The target is a flavin reductase from Micromonospora.

Target sequence: MIARPRPHLPMRPAWLCRNCAAPWPCGPAQLALAAEFYGHSIALAFYLAASMQEAIDDAYGLGLCPDLPALHARFLGWLSLARRSHR

Starting minibinder: SKPERAREELRRAFQAAKSEILAKINARRASSEDDDEDEDDDDDLLDFAIESFRSLFDSFARRIAA

All structures and effects described here come from computational prediction, and none has been confirmed by experiment.

## Candidate 1: positions 21 and 38

The binder substitutions I21->W/D38->T are predicted to be very harmful relative to the starting design, which remains the baseline. In the binder's first helix, I21 packs against target F46, and the much larger tryptophan finds only the same partner. In the loop, T38 just grazes target G39, while binder D41 loses its hydrogen bond to the backbone of target S41. The bulky ring may shift the binder, but the two effects cannot be separated.

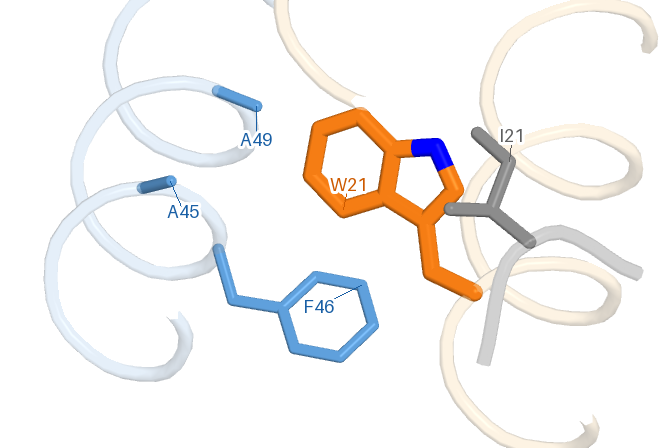
I21->W near target A45, F46 and A49, with the old side chain in gray, the new one in orange and target residues in blue. Here and below, any dashes link polar atoms that lie close in one sampled model; the discussion ignores those that don't recur across predictions.

## Candidate 2: positions 7, 14, 29 and 41

For R7->W/F14->K/R29->Y/D41->E, the predicted effect is severely harmful, and the binder can no longer be placed reliably. In the baseline, R7 forms a salt bridge with target D57, F14 lies against target A49, A50 and Q53, and D41 hydrogen-bonds to target S41. R29 is marginal. Putting a charge at the packed position 14 is one plausible cost, but there are no dependable new contacts to test that idea.

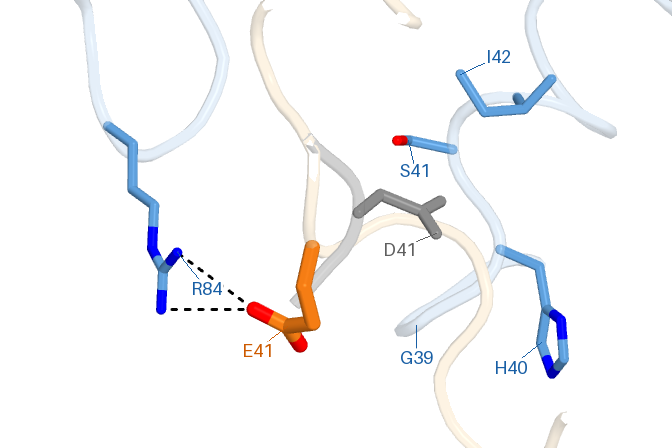
D41->E beside target G39, H40, S41 and I42.

## Candidate 3: positions 50 and 57

I50->V/F57->M, both in the second helix, is predicted to be helpful and becomes the baseline. F57 packs against target M52 and I56, whereas methionine reaches target M52, L68 and H72. A flexible hydrophobic chain may follow this surface better than a rigid ring. V50 keeps the backbone hydrogen bond to target H72 but gives up packing on target L79. This candidate alone does not show which substitution matters.

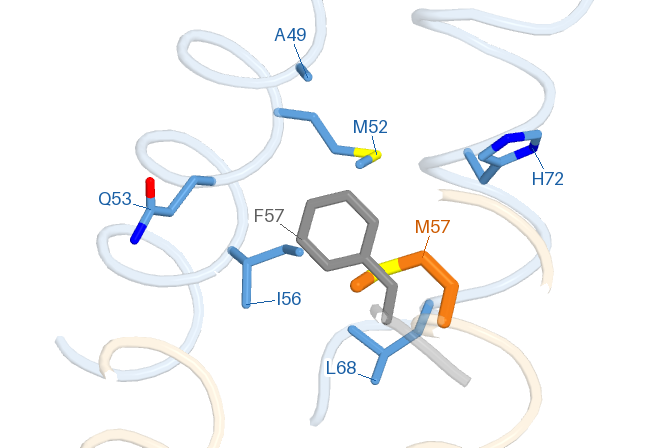
F57->M among target M52, I56, L68 and H72.

## Candidate 4: positions 11, 18, 54 and 60

A strongly harmful effect is predicted for R11->S/K18->Y/R54->T/F60->L. Locally, much looks attractive. Where K18 only brushes the target, Y18 packs on target F46 and hydrogen-bonds to target A49, A50 and Q53. T54 adds a hydrogen bond to target H72, and position 60 stays peripheral. However, position 11 loses its backbone hydrogen bond to target Q53, and binder R7 loses its bond to the backbone of target D57. The contacts do not explain so large a drop, and the group is discarded.

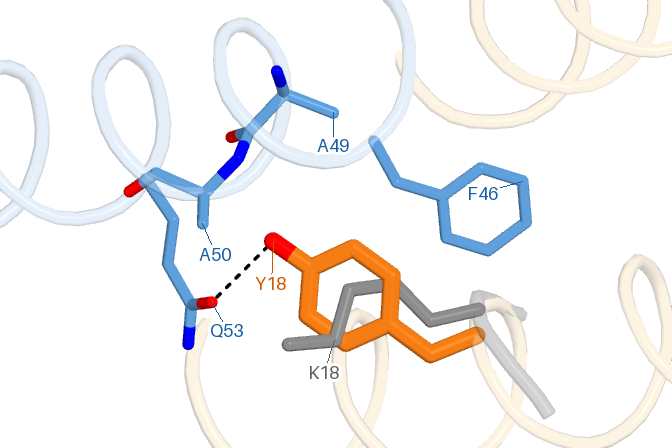
K18->Y with target F46, A49, A50 and Q53.

## Candidate 5: positions 22 and 53

L22->A/F53->Y is predicted to be harmless but brings no clear gain, so the baseline stands. Shortening L22 removes most of its contact with target F46. Y53 also leaves that ring, while retaining the phenylalanine's packing on target A49 and L76. Either these contacts with target F46 are dispensable or the substitutions offset each other.

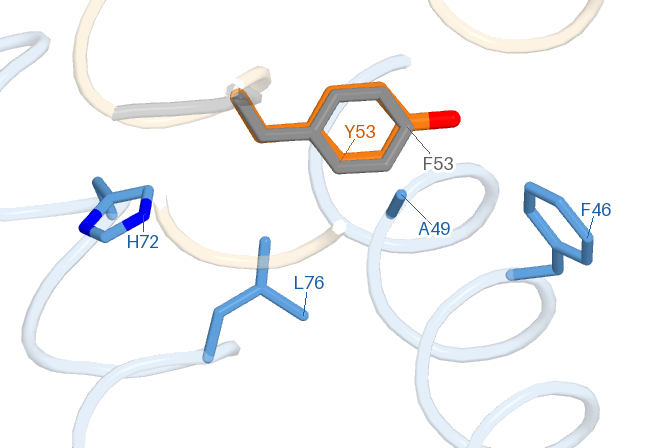
F53->Y near target F46, A49, H72 and L76.

## Candidate 6: positions 7, 10, 14 and 25

The prediction for R7->L/L10->M/F14->S/I25->K, all in the first helix, is neutral, and none is kept. L7 gives up the salt bridge but still lies against target D57 and Y60. M10 retains target I56 and exchanges target L68 for Q53. S14 loses the ring's packing on target A49, M52 and Q53, and K25 loses target I42 and F46. That so much can go suggests that this helix has some slack.

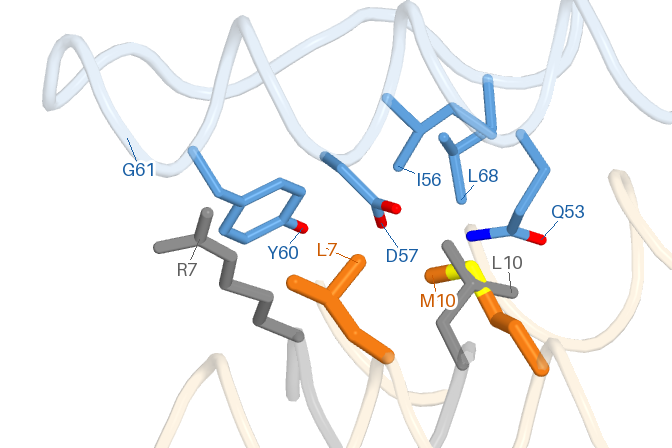
R7->L/L10->M beside target Q53, I56, D57, Y60 and L68.

## Candidate 7: positions 39 and 53

With E39->L/F53->Y, the predicted effect is helpful, and both substitutions enter the baseline. Y53 again packs on target A49 and L76 and leaves target F46. E39 has no stable partner, while leucine lightly touches target I42. Removing a charge from this very acidic loop may suit that hydrophobic neighbor. Since the tyrosine brings no net gain in candidate 5, the difference could come from L39, from retaining L22, or from both.

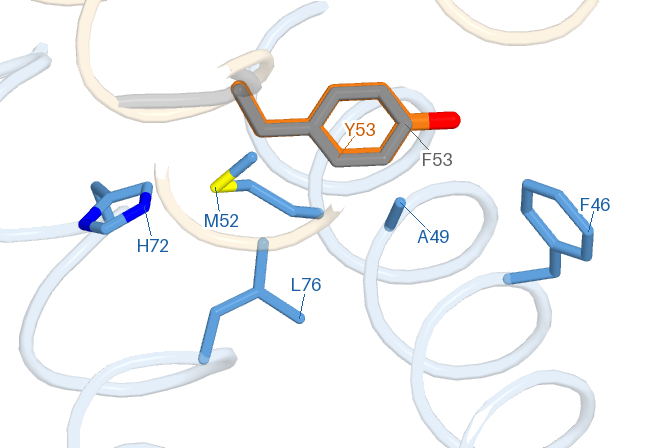
F53->Y with target A49, M52, H72 and L76.

## Candidate 8: positions 11, 18, 41 and 57

R11->N/K18->R/D41->Y/M57->V is predicted to be harmful and is dropped. N11 gains a hydrogen bond to target Q53, and R18 packs on target F46 as lysine does. The losses lie elsewhere. Y41 no longer hydrogen-bonds to target S41, and neighboring binder D40 loses its backbone pairing with target S41 and I42. The short V57 keeps target L68 and H72 but misses target M52 and I56. Both the loosened loop and the reduced packing could contribute.

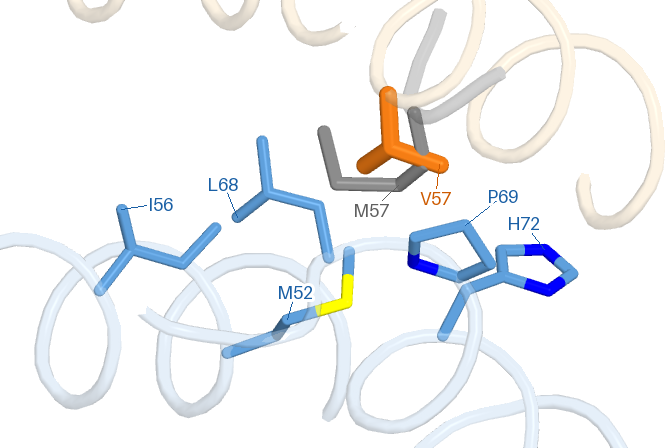
M57->V among target M52, I56, L68 and H72.

## Candidate 9: positions 14 and 41

Together, F14->M/D41->N are predicted to be harmless, leaving the baseline as it is. Methionine preserves packing on target M52 and Q53 and trades target I56 for A49. Asparagine, nearly the same shape as aspartate, keeps the contact with target G39 and the hydrogen bond to target S41, and also bonds to that serine's backbone. Position 41 therefore seems to depend more on a short polar side chain than on charge.

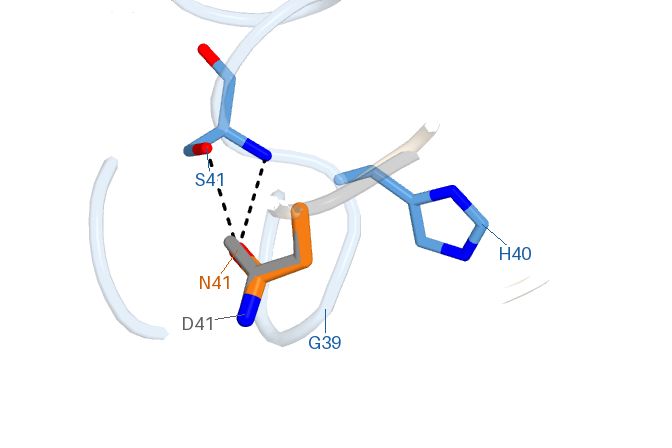
D41->N beside target G39, H40 and S41.

## Candidate 10: positions 40, 45, 51 and 57

D40->A/L45->M/E51->I/M57->R comes out as very harmful in the prediction and is not retained. Arginine at 57 packs on target L68 and P69 but abandons target M52, I56 and H72, as might be expected of a charge on a largely hydrophobic patch. A40 loses the backbone pairing with target S41 and I42. M45 packs more closely on target I42, and position 51 stays clear of the target. As in candidate 8, the loop and position 57 suffer together, so neither can be singled out.

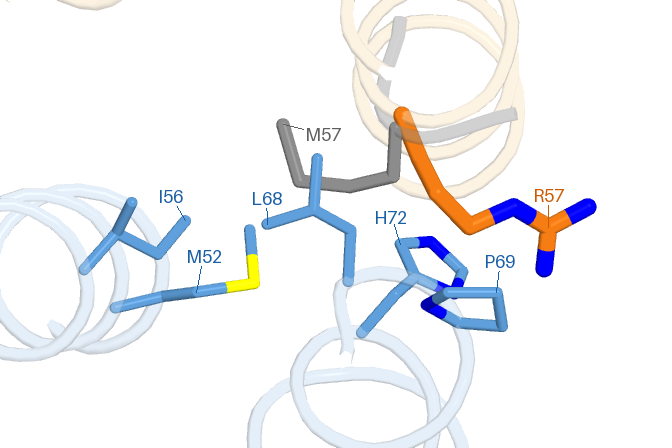
M57->R near target M52, I56, L68, P69 and H72.

## Candidate 11: positions 18 and 50

No real change is predicted for K18->R/V50->I, and the baseline holds. Both long basic side chains pack on target F46. Isoleucine and valine now both touch target L79 and keep the backbone hydrogen bond to target H72. Because restoring I50 appears harmless, M57 is the likelier source of the gain in candidate 3.

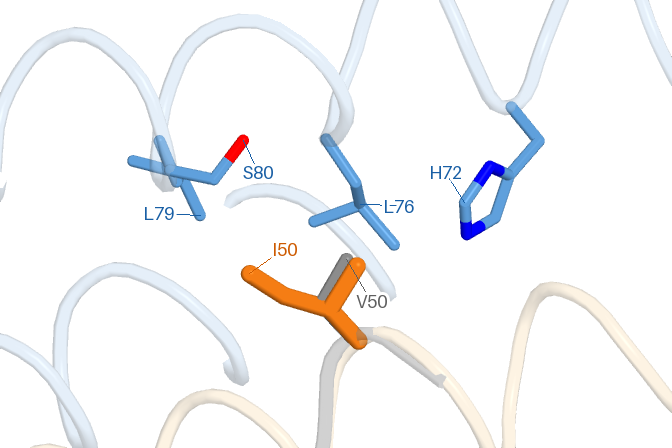
V50->I with target H72, L76, L79 and S80.

## Candidate 12: positions 25 and 39

The pair I25->M/L39->Y is predicted to be harmful and is set aside. Position 25 only skims target I42 with either side chain. Y39 loses the leucine's light touch on target I42, although binder D40 gains contacts with target H40 and I42. Position 25 accepts even lysine in candidate 6, which points tentatively to position 39, but the contacts offer little explanation.

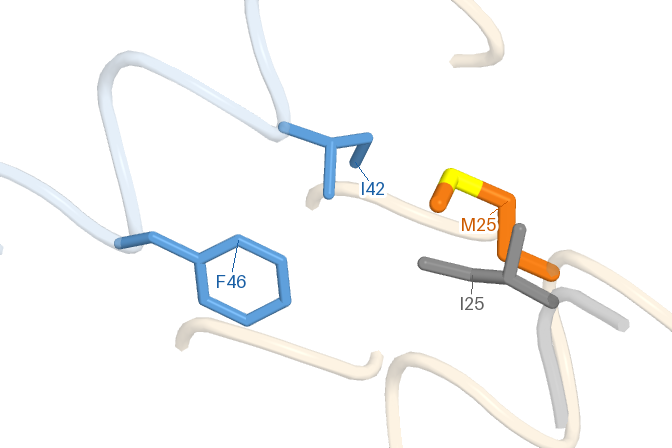
I25->M near target I42 and F46.

## Candidate 13: positions 10 and 14

L10->H/F14->L also changes packing residues in the first helix, and its predicted effect is harmful, so the baseline is kept. H10 extends the leucine's contact with target I56 to target Y60 and L68. L14 keeps only target Q53, losing target M52 and I56. Since serine at 14 is tolerated in candidate 6, lost packing there is an incomplete explanation. A polar histidine may be unwelcome among hydrophobic neighbors, however many it touches.

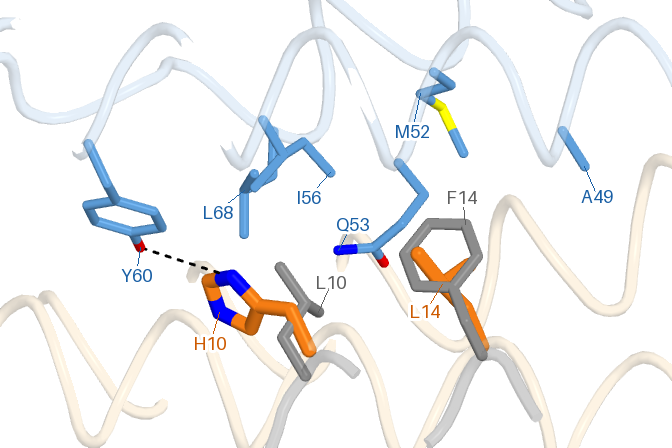
L10->H/F14->L against target M52, Q53, I56, Y60 and L68.

## Candidate 14: positions 43 and 63

D43->P/R63->K is predicted to make little difference and is not adopted. Neither original residue holds a stable contact in this baseline. P43 packs on target R83, while K63 remains free of the target. Proline is probably tolerated because position 43 begins the second helix, where its missing amide hydrogen costs little.

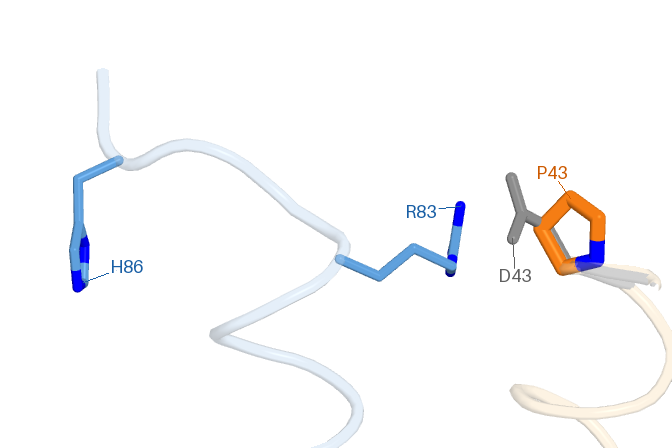
D43->P beside target R83 and H86.

## Candidate 15: positions 7 and 64

The prediction rates R7->N/I64->M as harmless, with no advantage over the baseline, which stays. Asparagine replaces the salt bridge to target D57 with a hydrogen bond and still packs on target Y60. M64 turns a glancing contact with target Y60 into firmer packing. As with leucine earlier, position 7 appears to manage without a positive charge.

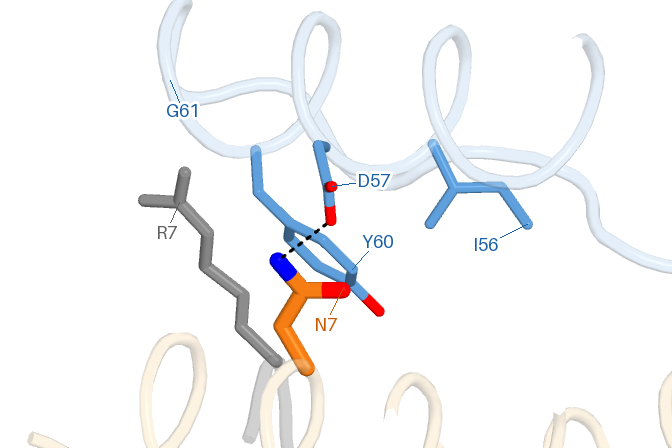
R7->N near target I56, D57 and Y60.

## Candidate 16: positions 53 and 61

Y53->R/A61->P is predicted to be severely harmful, leaving no trustworthy binding arrangement, and is rejected. In the baseline, Y53 covers target A49 and L76, and A61 fits against target P69. Arginine would bring a charge onto a nonpolar surface, and proline this far into a helix would interrupt its backbone hydrogen bonds. Either could account for the result.

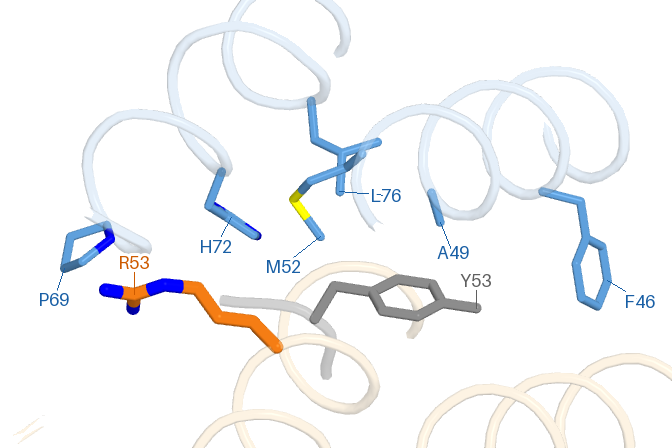
Y53->R with target F46, A49, H72 and L76.

## Candidate 17: positions 6, 7, 14 and 19

A helpful effect is predicted for A6->N/R7->H/F14->M/S19->A, and all four are carried forward. Histidine gives up the arginine's salt bridge but hydrogen-bonds to target D57 and packs on both target D57 and Y60. N6 adds a faint contact with target Y60. M14 keeps target M52 and Q53 while losing target I56, and position 19 stays off the interface. Since M14 belongs to a neutral pair in candidate 9, the fit around target Y60 is a plausible, though unproven, source of the gain.

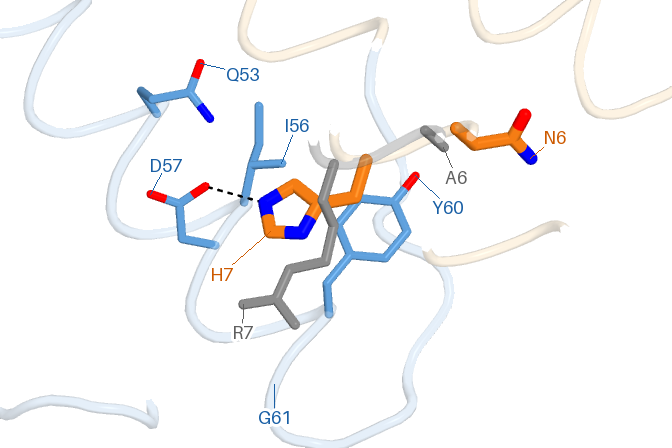
A6->N/R7->H beside target I56, D57 and Y60.

## What the predictions favor

Candidate 17 is the best design overall, with a confidently modelled interface and a large predicted improvement over the start. It carries A6->N/R7->H/F14->M/S19->A/E39->L/I50->V/F53->Y/F57->M.

Final sequence: SKPERNHEELRRAMQAAKAEILAKINARRASSEDDDEDLDDDDDLLDFAVESYRSLMDSFARRIAA

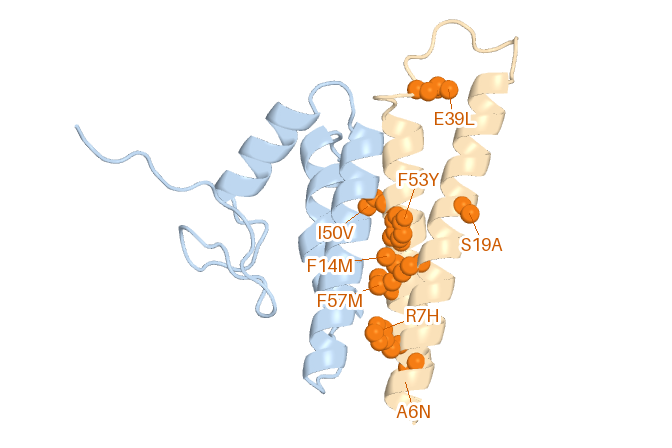
The whole final complex, with the target in pale blue, the binder in pale orange and side chains that differ from the start as orange spheres.

The predictions favor a hydrophobic face on the binder's second helix. Position 57 does best with a long, flexible methionine against target M52, L68 and H72. Position 53 suits an aromatic ring over target A49 and L76, and position 50 takes valine or isoleucine beside target L79.

On the first helix, they favor histidine at 7 against target D57 and Y60, leucine or methionine at 10 against target I56, and methionine or phenylalanine at 14, although that position has some latitude. Binder K18, I21, L22 and I25 surround target F46.

In the loop, the favored pattern is leucine at 39, the backbone of D40 paired with target S41 and I42, and aspartate or asparagine at 41. Charge sits at the rim, where binder D41, D43 and D47 meet target R83 and R84, and binder R11 meets target D57.

Mostly on the evidence of grouped substitutions, the predictions argue against charge at binder positions 14, 53 and 57, valine at 57, histidine at 10, bulky aromatics at 7, 18, 21, 39 and 41, and proline within the body of the second helix.